# Engineering a minibinder against a PilZ domain protein

An arginine projects from an exposed strand of the target, a PilZ domain-containing protein from Thalassolituus, offering both a positive charge and a long side chain to pack against. The binder is a miniprotein of 69 residues. All structures and outcomes here are computed from models of the complex, not measured.

Target sequence: MPNDVIDKMAESPKSSNPTQIGSSDDALINDFKIVFKRRDWLCIFHGDQDGQLSWLSTEGLVVTAAKRLPVGCQVWISLRSPYHILHRIPADIVRAEPCKNSFRYSMRFQLEELPEEGRRGARMVLQQLTHSLQH

Starting binder: MSKKEFELSDYWIFVSPESEENEPVDMDEVIEALEKEEIKSPEDFKKAIENYFIKKGYKNVNVYYPKKQ

Predicted starting complex, target first:
């Protein structure tokens, strides 16, 4: 079953929510560490924010975290698994949903901001990460 | 400008194993190992990061200093 399901979801508008059903394999995602922070000039006052990853693809991710950030906010994402590092990926928040004491963010990677070699490297690691999660 | 000259957070780091037999990555260990290095330039720090992962057996190691590119 290739990416047909994900491709059909991609025909939705960009503001389409990832379906909340994607939390069926939370145990595998718990091995991932995700940290992100704002990229604007005020980032000096905002340290890294830990998050709980709930969904990952080569195009973006969904993460829950305690601090409020507005939709459209640009962030640096650092994502680690036991064997993979993606440090300082540019991304922006495309959706934010309040949950009890936290926020669920949908973030879209902005790999085009990386130089060509960096973009290929980041995509390669993302492909390996998403492959290990989806099976 | 009294910031640290070379911070790990300023680099793009994309690392993955080529095989399933690599040791797990611990970023705290990476930071501790790099703090022991004598670094004279951003390129020295880039190489130190690369060498750490290469010494750990990783073969897919991509480190970039974005201010130079």
């Amino acid at each position: 079953m290739p990416n047909d399901v994900i491709d059909k979801m991609a025909e939705s508008p960009k503001s389409s929510n990832p379906t909340q059903i994607g939390s069926s394999d939370d145990a595998l995602i718990n091995d991932f560490k995700i940290v992100f922070k704002r990229r604007d000039w005020l980032c000096i006052f905002h340290g890294d924010q830990d998050g709980q990853l709930s969904w990952l693809s080569t195009e973006g991710l969904v993460v829950t975290a305690a601090k409020r950030l507005p939709v459209g906010c640009q962030v640096w994402i650092s994502l680690r698994s036991p064997y993979h590092i993606l440090h300082r990926i540019p991304a922006d928040i495309v959706r934010a949903e309040p949950c009890k004491n936290s926020f669920r963010y949908s973030m879209r990677f902005q790999l085009e901001e990386l130089p060509e070699e960096g973009r290929r490297g980041a995509r390669m690691v993302l492909q390996q990460l998403t492959h290990s999660l989806q099976h | 400008m009294s910031k640290k000259e070379f911070e790990l957070s300023d680099y793009w780091i994309f690392v993955s194993p080529e095989s399933e037999e690599n040791e797990p990555v611990d970023m705290d260990e990476v930071i501790e190992a790099l703090e022991k290095e004598e670094i004279k330039s951003p390129e020295d720090f880039k190489k130190a990061i690369e060498n750490y992962f290469i010494k750990k057996g990783y073969k897919n190691v991509n480190v970039y200093y974005p201010k130079k590119q």

That arginine is R88. The binder's first strand pairs with the target backbone beside it, at I85 and H87, and reaches toward a target helix bearing G118, G121 and A122. Each mutant is made from the parent, the best design so far, and compared with it.

(1) F14W+V15I+V25A changes two first-strand residues and a loop residue. Binder F14 lies among target L86, L114, G118, G121 and A122, while V15 and V25 form backbone hydrogen bonds with target I85 and P82, respectively. The mutant ranks worse and is set aside. It has no reliable modeled pose. Tryptophan may overfill the hollow beside the helix, but the three effects cannot be separated.

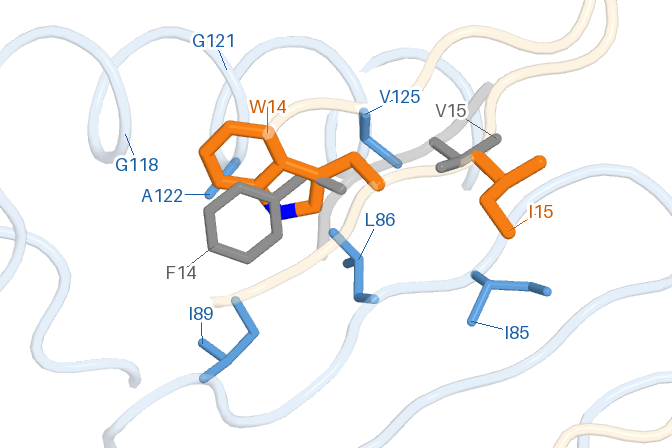
F14W and V15I near target I85, L86 and G118, with old side chains gray, new ones orange and target residues blue. The close-ups each come from a single predicted structure, whose polar contacts are dashed; the text goes by what most predictions agree on, which may be fewer bonds.

(2) In W12Y+V15P+M27V, the original W12 rests against target R88, L114 and P115, V15 pairs with target I85, and M27, in the first helix, touches target R80 and I85. Predicted binding is weaker, so the parent stays. The new contacts are uncertain. Proline lacks the amide hydrogen used in strand pairing, which makes V15P a plausible cause.

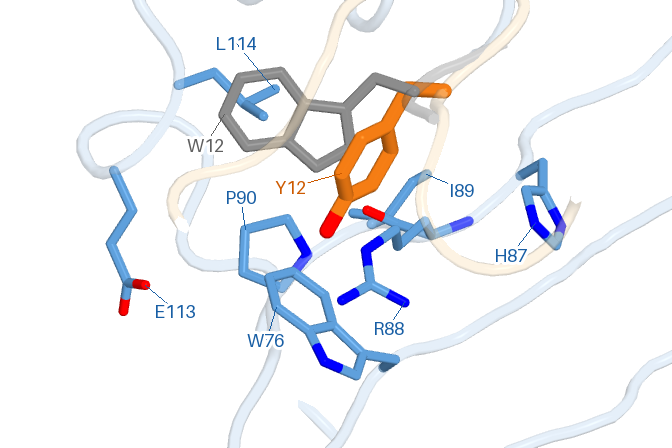
W12Y laid onto the parent's pose, near target W76, R88 and L114.

(3) E7D+L8Y+S9D alters the loop before the first strand. Binder E7 has no steady contact, L8 grazes target H87, and S9 makes a backbone hydrogen bond to target R88. This mutant ranks better and becomes the parent. Y8 now packs against H87, and D9 forms a salt bridge with target K37 plus backbone hydrogen bonds to H87 and R88. An acid probably suits this basic patch, although the larger ring may also help.

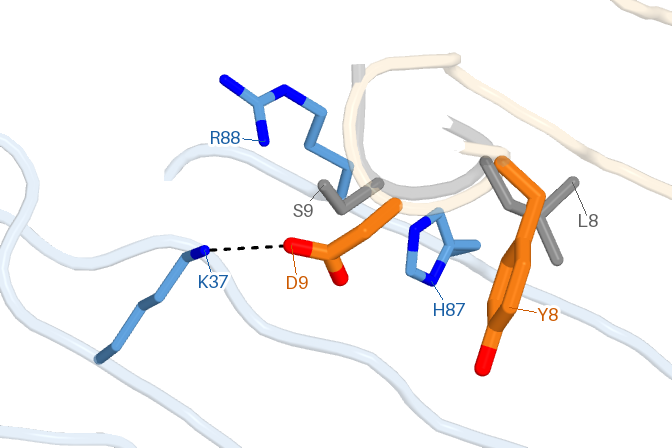
S9D and L8Y beside target K37, H87 and R88.

(4) D9S restores the binder's serine, removing the carboxylate that pairs with target K37. The mutant is predicted to bind more weakly, and D9 is kept. No dependable pose emerges, but this single reversal shows that aspartate contributes in its own right, probably through its charge.

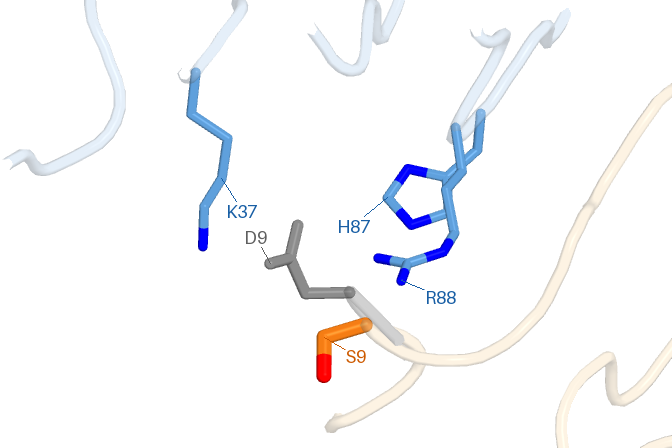
D9S beside target K37, H87 and R88.

(5) D10N+W12Y neutralizes a loop residue that brushes target R88 and shrinks the ring lying against target R88, L114 and P115. W12 also donates a hydrogen bond to the R88 backbone. The pair ranks worse and is dropped. Without a trustworthy pose, either lost charge or altered ring packing could be responsible.

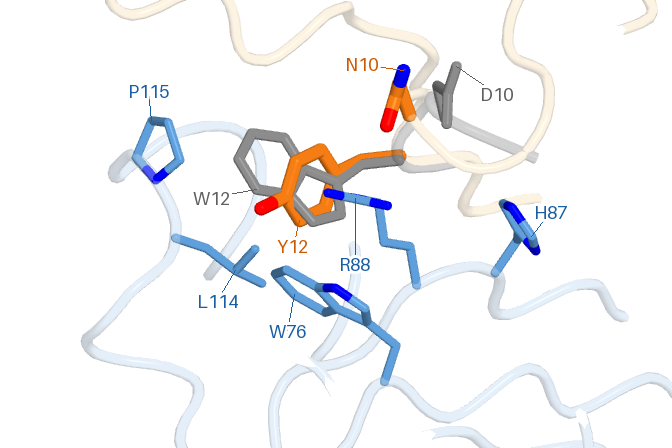
W12Y and D10N near target R88, L114 and P115.

(6) S16A+N62Y makes one replacement in each binder strand. S16 touches target H84 and hydrogen-bonds to target Q128, while N62 only just reaches target G121. Predicted binding is tighter, and both replacements are carried forward. A16 meets target V125, and Y62 lies against G121. Glycine leaves a helix surface open to a flat ring, so added nonpolar contact is a reasonable explanation, though neither replacement is tested alone.

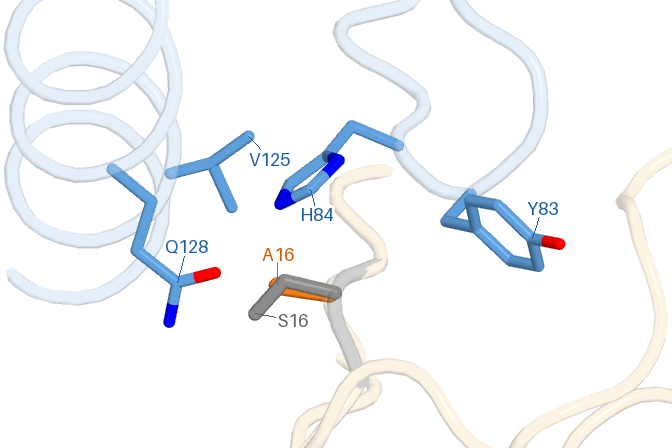
S16A among target H84, V125 and Q128.

(7) Y8F+F14Y+V15I makes three conservative changes. Binder Y8 contacts target H87, F14 sits among target L86, I89, L114, G118 and A122, and V15 pairs with target I85. The mutant ranks worse, leaving the parent in place. Y14 gains a hydrogen bond to the target R88 backbone as W12 loses its own, suggesting competition. I15 keeps the strand pairing, but F8 scarcely reaches H87, and the bridge from D9 to target K37 disappears.

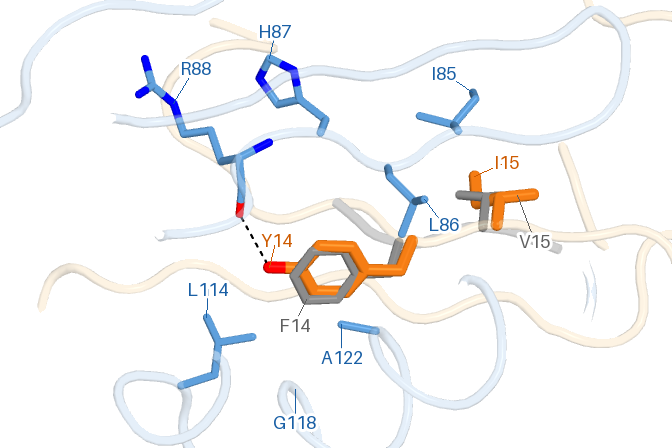
F14Y and V15I near target I85, L86, R88 and L114.

(8) F14V+P17K replaces the ring in that same hollow and the first-strand proline resting on target Y83 and H84. The mutant is predicted to bind far more weakly and is discarded. Its placement is unresolved. Valine probably leaves the hollow underfilled, and a flexible, charged lysine may substitute poorly for compact proline.

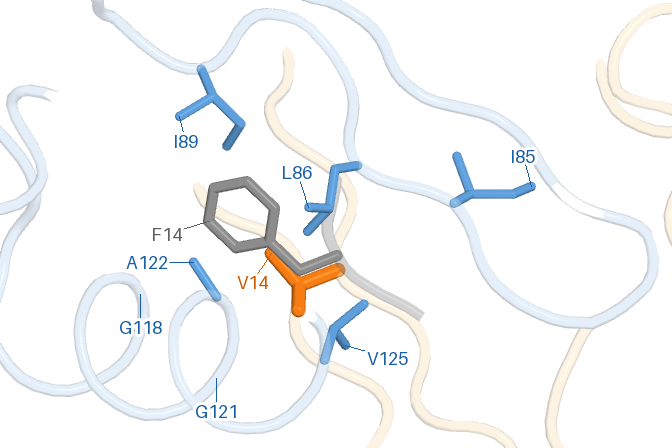
F14V facing target L86, I89, G118 and A122.

(9) W12V+V25L+Y64R affects both ends of the site. Binder W12 covers target R88, L114 and P115; V25 touches target Y83 and I85; and Y64, in the second strand, lies on target P115, E117 and G118. The result ranks worse and is not kept. L25 spreads across target P82 through I85, but V12 retains only R88 and R64 only P115. Binder D9 also approaches the like-charged target D48. Losing two aromatic surfaces probably outweighs any gain from leucine.

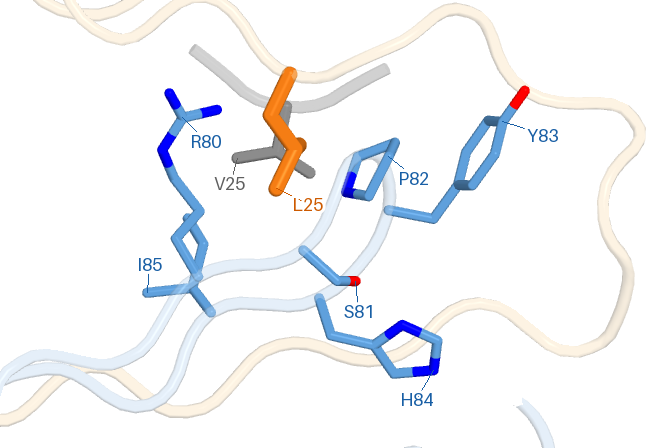
V25L beside target P82, Y83, H84 and I85.

(10) V15F+Y64F enlarges the valine paired with target I85 and removes the hydroxyl from a tyrosine that hydrogen-bonds to the target G118 backbone. Binding is predicted to be far worse, and the parent stands. The model cannot place this mutant with confidence. Crowding at the paired strands, the missing hydroxyl, or both may account for the loss.

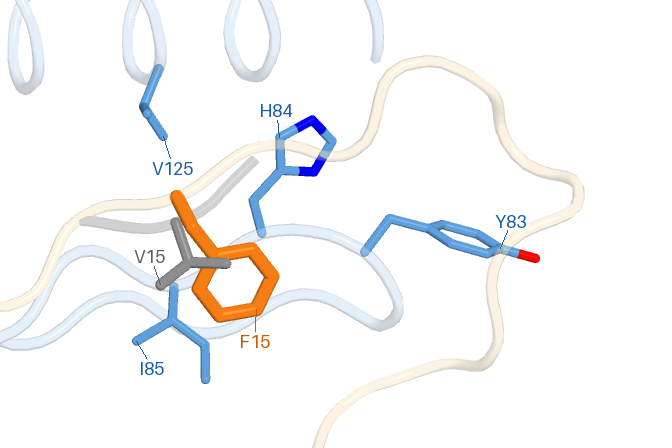
V15F near target Y83, H84, I85 and V125.

(11) P66S replaces a second-strand proline that makes only glancing contact with target R88. The mutant ranks far worse and is set aside. It gives no reliable pose, and so slight a contact does not explain the drop. Proline's restriction of the backbone may matter in this parent.

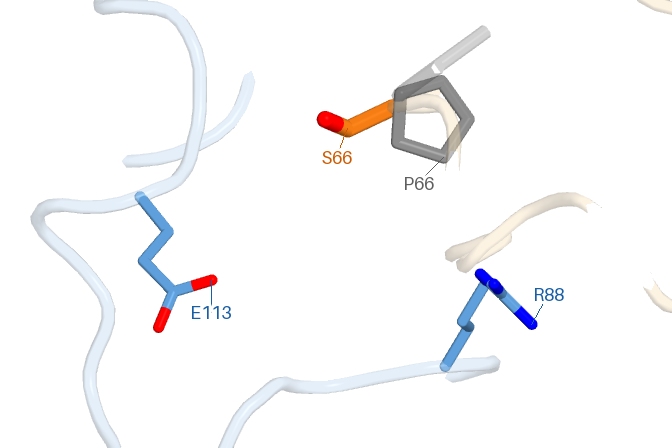
P66S laid onto the parent's pose, near target R88 and E113.

(12) W12Y+P66S combines the same proline replacement with a smaller ring where W12 meets target R88, L114 and P115. This mutant is predicted to bind better and becomes the parent. Y12 keeps those three partners and adds target W76, while S66 just brushes P115. Salt bridges appear from binder D9 to target R88 and from binder D28 to target K33. Comparison with mutant 11 shows that tyrosine is favored over tryptophan when S66 is present, yet mutants 2 and 5 carry Y12 with P66 and rank worse. The two positions may adjust to each other, although the other replacements in those mutants cloud the comparison.

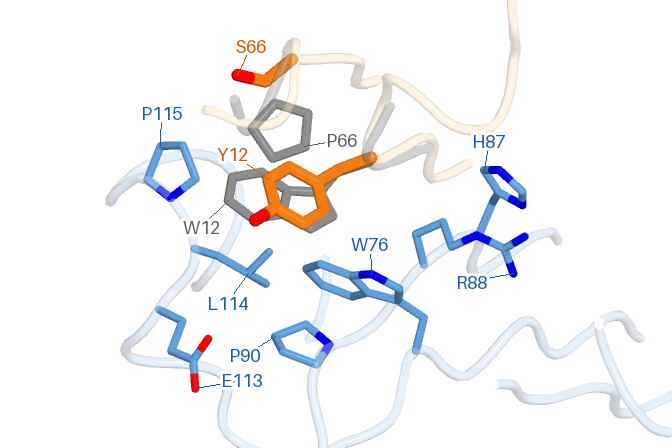
W12Y and P66S near target W76, R88, L114 and P115.

(13) N22G removes a side chain with no steady target contact, in the loop after the first strand. The mutant ranks better, and G22 joins the parent. Glycine makes no steady contact either, but binder V25 takes over from P24 against target Y83. The contacts offer little explanation; glycine may let the loop turn with less strain.

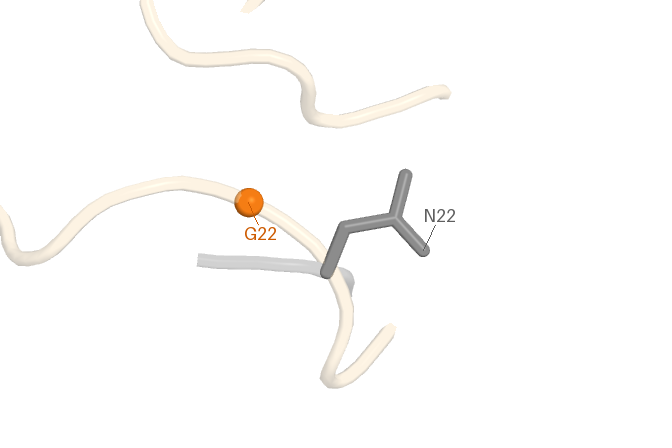
N22G, with no target residue close enough to draw.

(14) Y11F deletes the hydroxyl of a first-strand residue that lightly touches target H87 and R88. Predicted binding is far weaker, so Y11 stays. F11 makes the same faint contacts, but binder D9 loses its salt bridge to R88, Y12 leaves target P115, and F14 leaves target I89. Despite a few gains elsewhere, these losses suggest that the hydroxyl helps position the surrounding strand and loop.

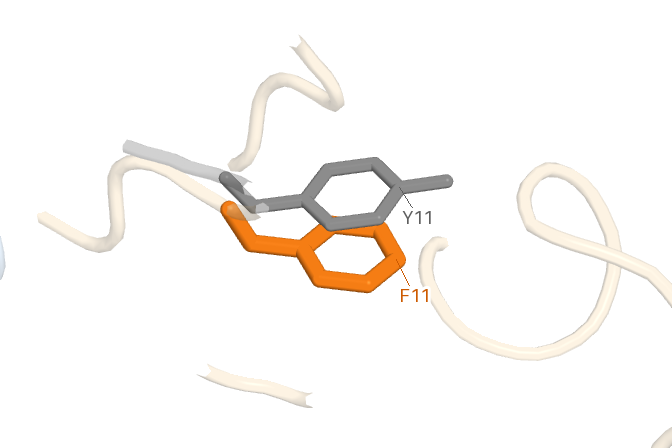
Y11F, with no target residue within drawing range.

(15) Y11F+F53L again changes the tyrosine bordering target H87 and R88, along with a second-helix phenylalanine that grazes target Y83. It ranks far worse than the parent and is discarded. L53 has no steady target contact, and the links from D9 to target R88 and from Y12 to target P115 vanish again. Y11F could be sufficient, so this pair says little about leucine.

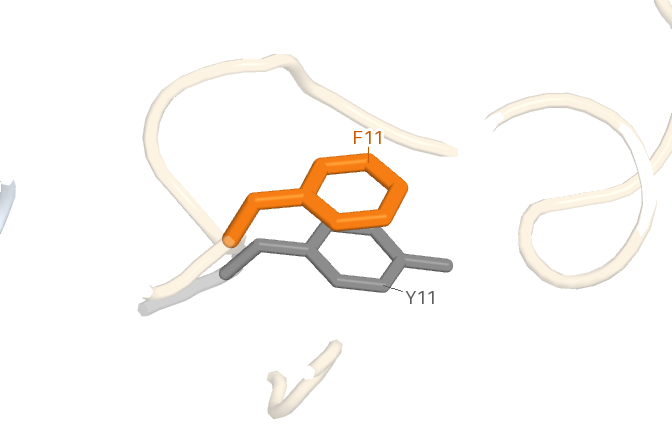
Y11F in the double mutant, with no target residue near enough to show.

(16) D9K+D28F+Y64F replaces two binder acids and the tyrosine on target E117 and G118. D9 bridges to target K37 and R88, and D28, in the first helix, to target K33 and R80. The mutant is predicted to bind far more weakly and is not retained. K9 makes only a backbone hydrogen bond to R88, F28 rests against K33 and R80, and F64 preserves the tyrosine's packing. Lost charge pairing is the likeliest cause, although no replacement is isolated.

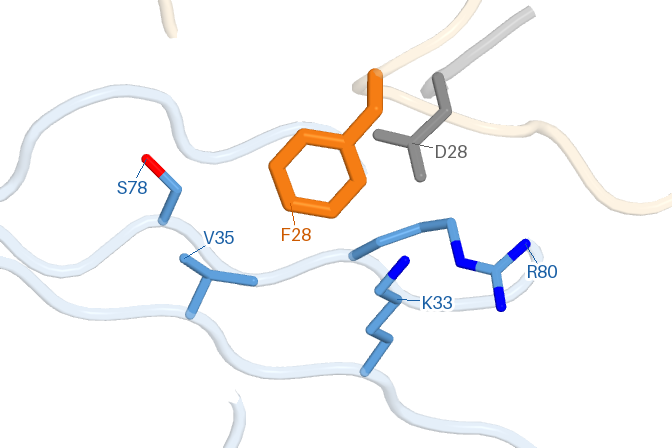
D28F near target K33 and R80, with the parent laid onto the mutant's pose.

(17) F53L alone changes the second-helix ring at the fringe of target Y83. The mutant ranks far worse, and the parent is unchanged. L53 makes no steady target contact, binder V25 leaves Y83, and M27 loses its backbone hydrogen bond with target P82. Phenylalanine probably supports the binder's own fold, holding these residues in place.

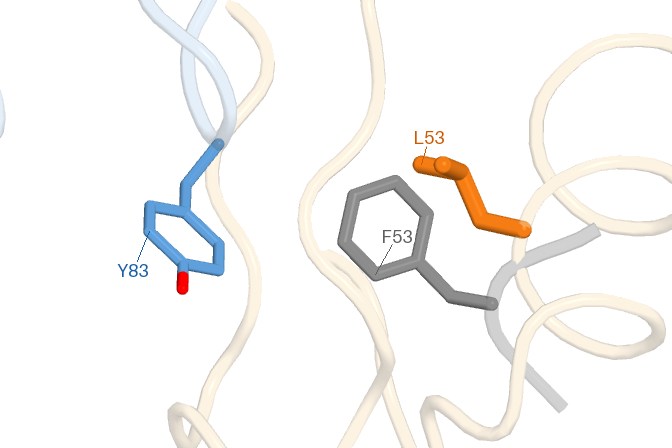
F53L near target Y83.

The best design is mutant 13, which carries E7D+L8Y+S9D+W12Y+S16A+N22G+N62Y+P66S. It ranks far better than the starting binder, and its interface is predicted with confidence.

Final binder: MSKKEFDYDDYYIFVAPESEEGEPVDMDEVIEALEKEEIKSPEDFKKAIENYFIKKGYKNVYVYYSKKQ

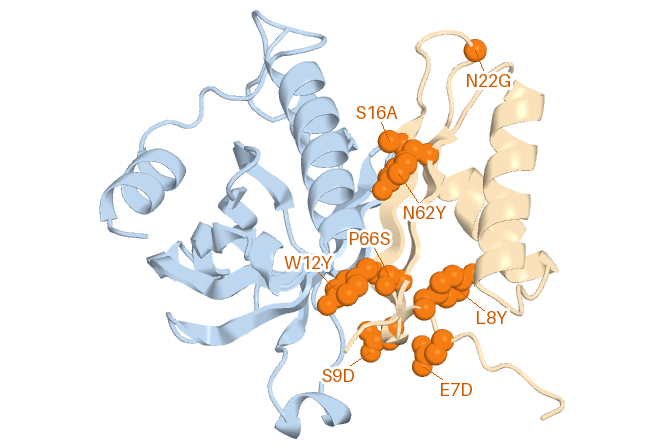
The final complex, with the target pale blue, the binder pale orange and side chains that differ from the start as orange spheres.

The predictions favor a binder that pairs a strand with target I85 and H87, here through I13 and V15, and surrounds that pairing with rings. Binder F14 fills the hollow between target strand and helix, Y12 (accompanied by S66) lies against target W76 and R88, and Y62 and Y64 cover the helix. At the other end, nonpolar P17, V25 and M27 enclose the target turn around Y83. Acids at binder positions 9 and 28 meet two basic target pairs, K37 with R88 and K33 with R80, with the clearest evidence for D9.

The predictions also favor glycine at binder position 22 and retention of Y11 and F53, although none has much target contact. They disfavor removing the acid at position 9 and introducing S66 while W12 remains. Judging from combined replacements only, they also argue against resizing F14, placing proline or a bulky ring at position 15, and giving up the aromatic side chains at 12 and 64.